Designing an antibody Fv against ribosomal protein eL14

The target is large ribosomal subunit protein eL14 from Hyperthermus butylicus.

Target sequence: MPAIEVGRLCVKTRGREAGRKCVIVEIIDDNFVLITGPKDVSGVKRRRANINHIEVLPEKINIQPGASDEEVKKALEEAGLLDFMRERVRIELKPGLL

Starting Fv, numbered sequentially along each chain: VH: QVQLQQSGPRLVRPSQTLSLTCAISGDSVSNSDLIWSWIRQSPSRGLEWLGRTFYDDRWKNDYAVSVKSRITVNPDTSRNQFTLQLNSVTPEDTALYYCARIDTENDDDYFDYWGQGTLVTVSS VL: QSALTQPASVSGSPGQSITISCTGTSSDVRYLDLVSWYQQHPDKAPKVLLYDVDDRASGVSSRFSGSKSGNTASLTISGLQAEDQADYHCSSFSSSSRIVFGGGTKLTVL

Folding the sequences together gives this model.
Amino acid sequence: MPAIEVGRLCVKTRGREAGRKCVIVEIIDDNFVLITGPKDVSGVKRRRANINHIEVLPEKINIQPGASDEEVKKALEEAGLLDFMRERVRIELKPGLL
Amino acid sequence: QVQLQQSGPRLVRPSQTLSLTCAISGDSVSNSDLIWSWIRQSPSRGLEWLGRTFYDDRWKNDYAVSVKSRITVNPDTSRNQFTLQLNSVTPEDTALYYCARIDTENDDDYFDYWGQGTLVTVSS
Amino acid sequence: QSALTQPASVSGSPGQSITISCTGTSSDVRYLDLVSWYQQHPDKAPKVLLYDVDDRASGVSSRFSGSKSGNTASLTISGLQAEDQADYHCSSFSSSSRIVFGGGTKLTVL
């Protein structure tokens, strides 16, 4: 299972951004991380997120903790991951409750 | 709708324990998306966050360094409320006390509902 | 004890724009991307205006906008109105996920 760490790619699983991809840019504590899409890539704004509201992906980029959105975007571009980040994962909406 | 209703004494003597209650309606204190905080306000210090309680797999607490040795924030699930206890008060603890919540469902980090405020005077 | 620094007071005339700054004064407030702004009228609890630097809370006028540059976040109020006269507070998180507030700014509408 991929680790929760700086540079890890993730998918948001809750809220209005569900299905959008993001990158972990800092570990805040046991419950929270700082993430970014960046906004102009995946639509996820730089913000604090509950670890339980994200699912880690196998992909990881090489960035320093606290990397700026410009640095993250450059690292994603160098890794060939910009288009991958732009693709929104479909989150199935309550199919069993119909 | 969501409402936070505060109660507790308005006058506390030095060295005693300040105790306040925040009753919640329209939601559950044990809702794992919600974080429950106490914040106080005084002319000399402005707004000062004191601490929080929240349920995430278990009850968790965080307290401001300035009061960590004297503060306890407890949920009460049976009455759907949470409390502040601040031990060994001095006149410097005189302030307007608020309870407030953060709804983390969308990972937003702001206080969306506040209690009405309770002015507590610490004086002999 | 780290704090966010705000000017004690600012003033403006109706129809003008004003800006209130919020500057990190310690490494403990390095999460200025998480800045929120609150408006507080006399004898009322604070009410959120902005969060995450520049997102408006539900029902908040587009006259309120936010920005960040370096270690300073800013609240801009355009088209000042008399009812904007209030105290304004910024807040953010410390490196330990504790919440900090700025000292507050009294806005006077002349």

All structures and binding effects here are computed, so experiments might show something different.

The first variant carries light-chain Leu34→Tyr, and the predicted result is much weaker binding than in the starting design, the initial reference. The leucine rests against target Leu34, Arg47 and Arg48. With tyrosine, the complex cannot be modelled reliably; the ring may be too large for this space.

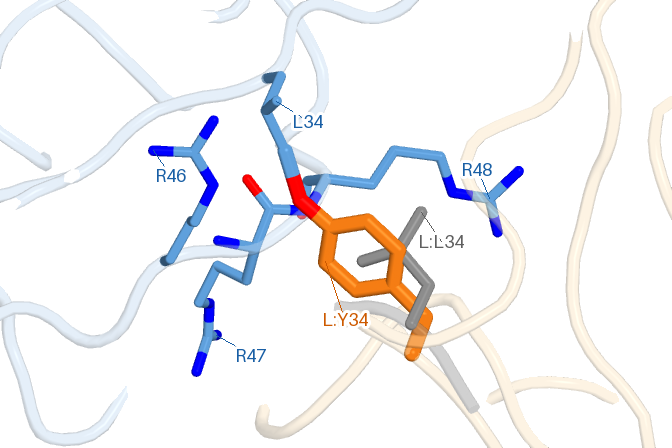
Light-chain Leu34→Tyr is shown with the old side chain gray, the new one orange, and target Leu34, Arg46, Arg47 and Arg48 blue. In every panel, a dashed line is a polar contact in that particular model; the discussion ignores those that don't recur across predictions.

The model suggests that light-chain Asp55→Tyr severely hinders recognition of the target. The aspartate forms a salt bridge with target Lys45, which neutral tyrosine cannot do. That loss is a plausible cause, although there is no dependable structure to inspect.

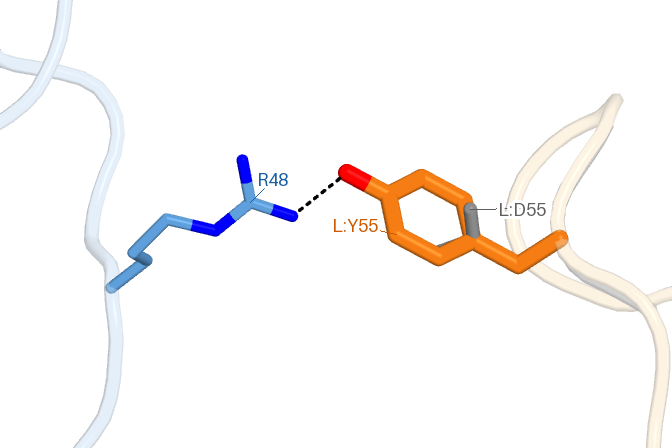
Light-chain Asp55→Tyr is shown with target Arg48, the old binder superimposed on the new pose.

The light-chain Leu34→Asp edit probably compromises predicted affinity. Aspartate gives up the leucine's packing and only grazes target Arg48, which also loses its salt bridge to heavy-chain Asp109. Even beside arginines, this position seems to need a nonpolar side chain of moderate size.

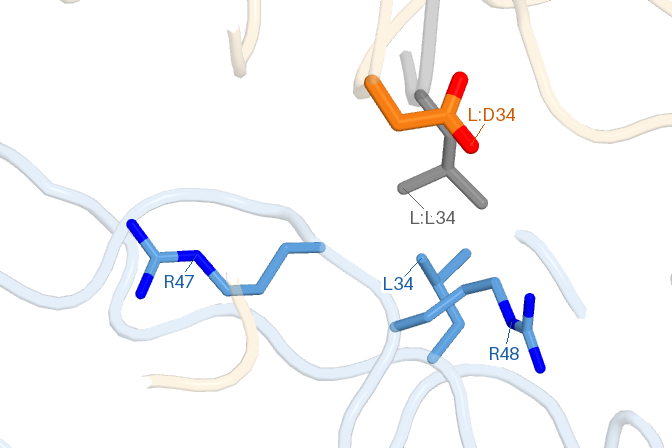
Light-chain Leu34→Asp is shown with target Leu34, Arg47 and Arg48.

Think of heavy-chain Asn106→Tyr with light-chain Arg30→Tyr as a large downgrade to predicted binding. In the reference, the asparagine hydrogen-bonds to the backbone of target Arg16, and the arginine pairs with target Glu26. The variant has no reliable placement on the target, and either edit could be responsible.

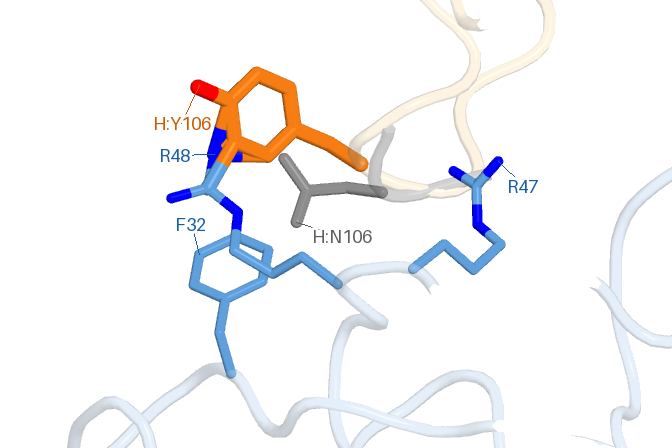
Heavy-chain Asn106→Tyr is shown with target Phe32, Arg47 and Arg48, the old binder superimposed on the new pose.

After heavy-chain Asp56→Leu and Asp107→Tyr, computed binding is weaker. Position 56 trades a hydrogen bond to target Asn52 for packing against target Asn31 and Asn50. The tyrosine spreads across target Lys12, Arg14, Arg47, Ala49 and His53, but forfeits the salt bridge to that lysine. Added packing apparently fails to repay the lost polar contacts.

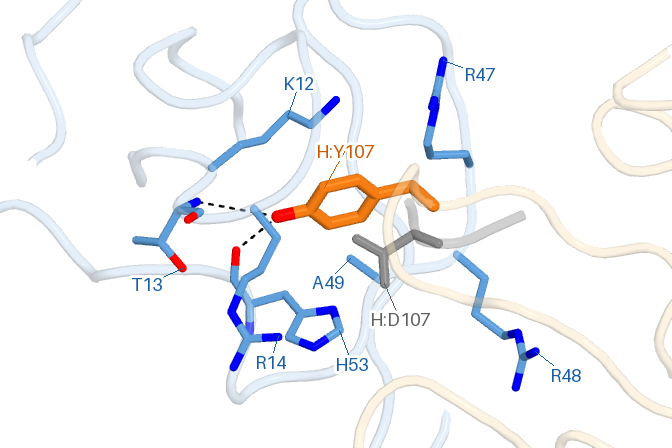
Heavy-chain Asp107→Tyr is shown among target residues including Lys12, Arg14, Arg47 and His53.

Per the model, heavy-chain Asp107→Ser with Asp109→Phe greatly enhances recognition. Serine replaces the salt bridge to target Lys12 with a hydrogen bond and also bonds to the backbone of target Arg48. Phenylalanine gives up a salt bridge to that arginine but still lies against it, and reaches target Phe32 and Ala49. Heavy-chain Arg52 also no longer sits near the like charge of target Arg48. Fit may matter more than charge here, though neither edit is isolated. This variant becomes the reference.

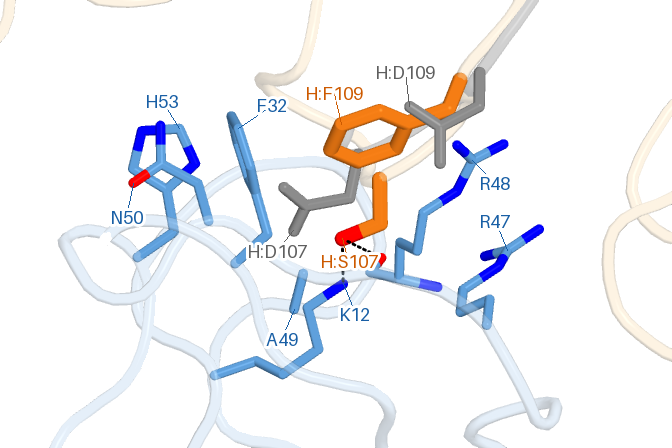
Heavy-chain Asp107→Ser and Asp109→Phe are shown among target residues including Lys12, Phe32, Arg48 and Ala49.

For heavy-chain Asp56→Asn with Ser107→Asp, the prediction is reduced binding. Asparagine keeps the hydrogen bonds to target Asn31 and Asn52. The restored aspartate regains its salt bridge to target Lys12 but lacks serine's bond to the target Arg48 backbone, and heavy-chain Asp108 loses its pairing with target Arg47. These shifts point toward position 107, and the reference stands.

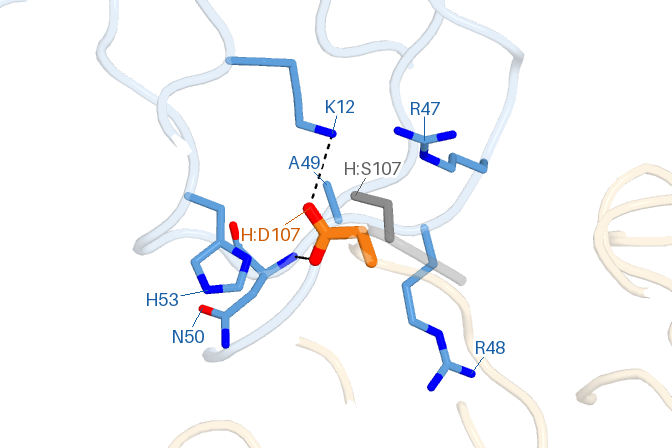
Heavy-chain Ser107→Asp is shown with target Lys12, Arg47 to Asn50, and His53.

The model suggests that heavy-chain Asp56→Asn with Glu105→Tyr enhances recognition. Asparagine again preserves its predecessor's hydrogen bonds, while tyrosine settles against target Arg14 and Gly15, which glutamate only brushed. The packing may outweigh a lost salt bridge between heavy-chain Asp33 and target Arg14, but the gain belongs to the pair. Both edits enter the reference.

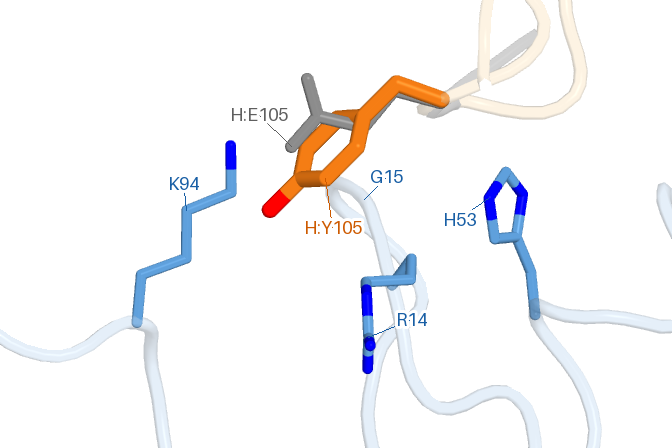
Heavy-chain Glu105→Tyr is shown with target Arg14, Gly15, His53 and Lys94.

Together, heavy-chain Asn56→Tyr and light-chain Asp55→Ile sharply compromise predicted affinity. Tyrosine keeps the hydrogen bond to target Asn52 but loses that to target Asn31. Isoleucine touches target Lys45 without pairing with its charge. Either may contribute, although the result agrees with the earlier cost of replacing light-chain Asp55 alone.

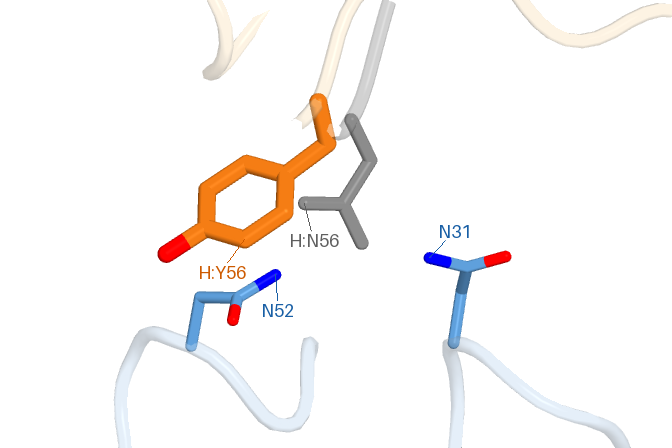
Heavy-chain Asn56→Tyr is shown with target Asn31 and Asn52.

Think of light-chain Ile99→Glu as a roughly neutral edit for predicted binding. Isoleucine has no lasting contact with the target, whereas glutamate forms a salt bridge with target Arg48. Hydrogen bonds lost elsewhere, including that from light-chain Tyr31 to target Glu26, may cancel the benefit. The edit is not kept.

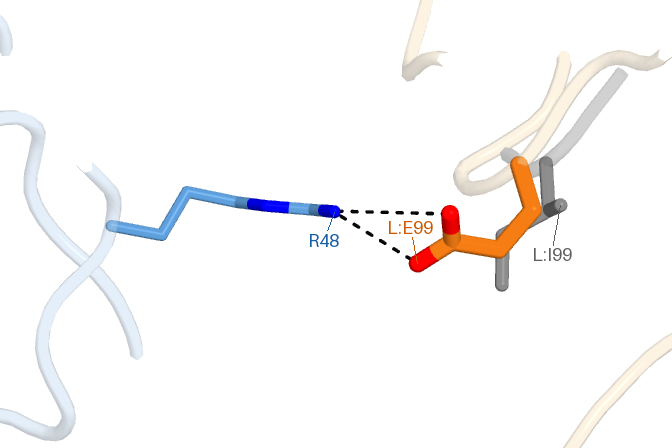
Light-chain Ile99→Glu is shown with target Arg48.

After heavy-chain Ser107→Asp and light-chain Leu34→Val, modelled binding is weaker. Aspartate again pairs with target Lys12 and lets go of the target Arg48 backbone. The shorter valine still meets target Arg47 and Arg48 but no longer reaches target Leu34. Both changes could loosen the fit.

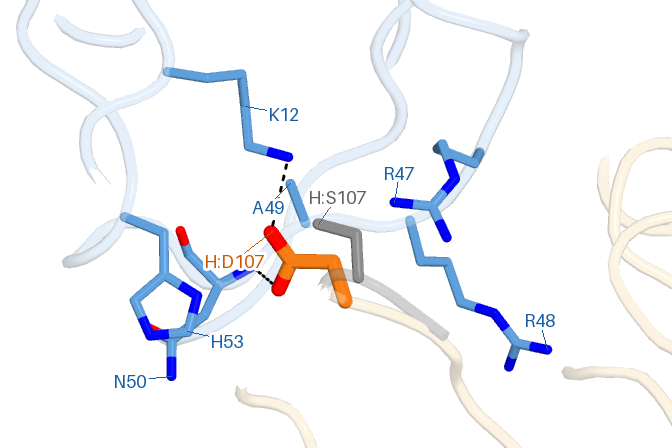
Heavy-chain Ser107→Asp is shown with target Lys12, Arg47 to Asn50, and His53.

Per the model, heavy-chain Lys60→Thr slightly enhances recognition. Both side chains hydrogen-bond to target Asn31, so the direct contact does not explain the difference. The benefit may be indirect, as heavy-chain Asn56 and Asp57 gain hydrogen bonds to target Asn50 and Asn52, respectively. The threonine joins the reference.

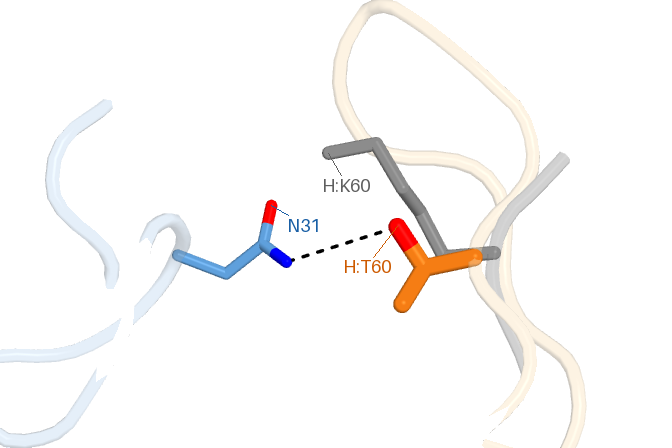
Heavy-chain Lys60→Thr is shown with target Asn31.

For heavy-chain Arg52→Ile with Asp57→Leu, the prediction is greatly reduced binding. In the current reference the arginine forms a salt bridge with target Asp29, while isoleucine makes no persistent contact. Leucine lies against target Asn52 but cannot keep the aspartate's hydrogen bond. This patch appears to prefer polar partners, though the two costs cannot be separated.

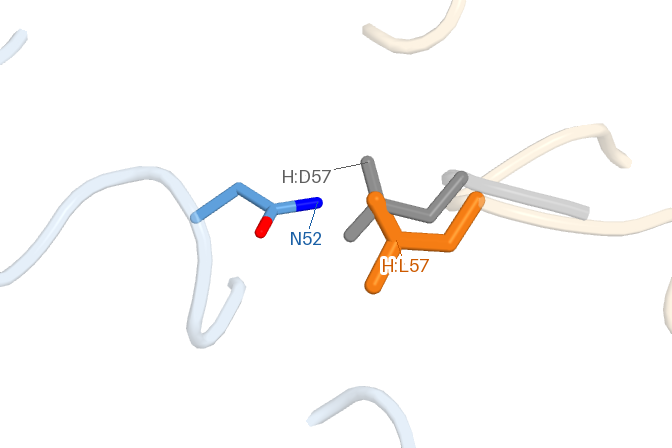
Heavy-chain Asp57→Leu is shown with target Asn52.

The model suggests that heavy-chain Asp33→Gly with Thr60→Lys hardly affects recognition. Their hydrogen bonds to target His53 and Asn31, respectively, disappear. Possibly in compensation, heavy-chain Thr104 bonds to target Asn50 and heavy-chain Phe109 regains contact with target Ala49. The reference is unchanged.

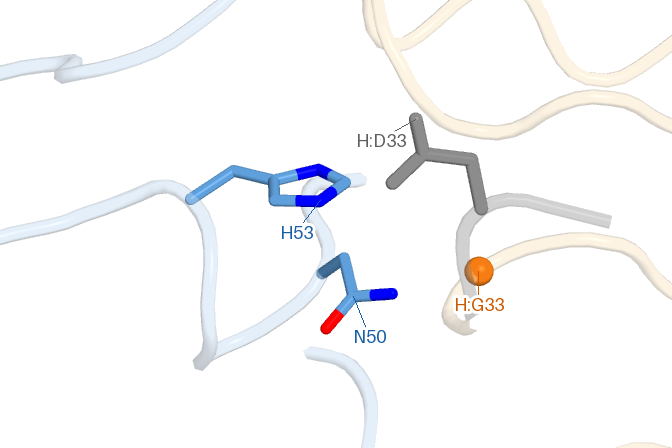
Heavy-chain Asp33→Gly is shown with target Asn50 and His53.

Together, heavy-chain Thr60→Lys and Ser107→Asp compromise predicted affinity. Lysine retains the hydrogen bond to target Asn31, but aspartate again misses the target Arg48 backbone, and heavy-chain Ile35 and Phe54 lose their packing against target Phe32. Position 60 has only a slight effect alone, and every variant restoring heavy-chain Asp107 falls behind, so the aspartate is the likelier cause.

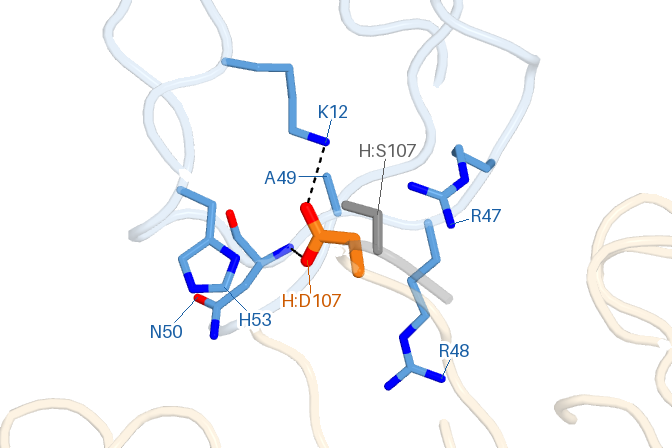
Heavy-chain Ser107→Asp is shown with target Lys12, Arg47 to Asn50, and His53.

The best design overall carries heavy-chain Asp56→Asn, Lys60→Thr, Glu105→Tyr, Asp107→Ser and Asp109→Phe, with the light chain unchanged. Its interface is modelled with confidence, and its predicted binding is far better than that of the start.

Final Fv: VH: QVQLQQSGPRLVRPSQTLSLTCAISGDSVSNSDLIWSWIRQSPSRGLEWLGRTFYNDRWTNDYAVSVKSRITVNPDTSRNQFTLQLNSVTPEDTALYYCARIDTYNSDFYFDYWGQGTLVTVSS VL: QSALTQPASVSGSPGQSITISCTGTSSDVRYLDLVSWYQQHPDKAPKVLLYDVDDRASGVSSRFSGSKSGNTASLTISGLQAEDQADYHCSSFSSSSRIVFGGGTKLTVL

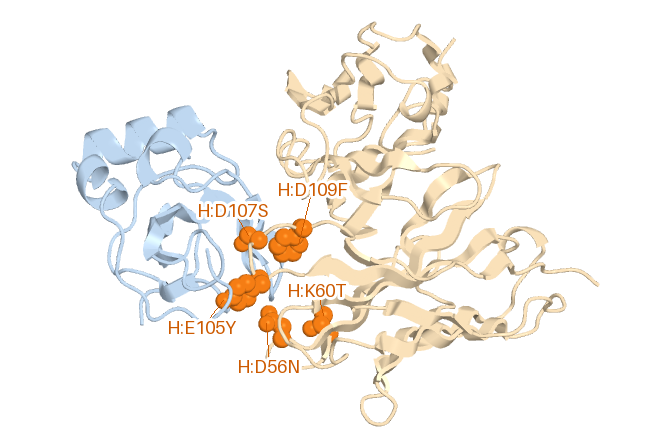
The final complex is shown with the target pale blue, the binder pale orange, and side chains that differ from the start as orange spheres.

The predictions favor a binder that meets this target's basic residues with both charge and packing. Light-chain Asp33, Asp52, Asp54 and Asp55 pair with the target stretch from Lys45 to Arg47, and heavy-chain Asp108 pairs with target Arg16 and Arg47. Light-chain position 34 is best served by leucine, nonpolar and of moderate size. In the heavy-chain CDR3 loop, the favored combination, inferred from paired edits, is a small neutral serine at 107 between aromatic rings at 105, over target Arg14 and Gly15, and at 109, against target Phe32 and Arg48. The target's Asp29, Asn31, Asn50 and Asn52 suit the polar side chains of heavy-chain Arg52, Asn56, Asp57 and Thr60.

The predictions disfavor removing the charge at light-chain 55, placing aspartate or tyrosine at light-chain 34 or heavy-chain 107, and putting bulky hydrophobic residues at heavy-chain 52, 56 and 57. They also disfavor replacing heavy-chain Asn106 and light-chain Arg30 together with tyrosines. An extra salt bridge is not expected to help if it costs the surrounding hydrogen bonds and packing.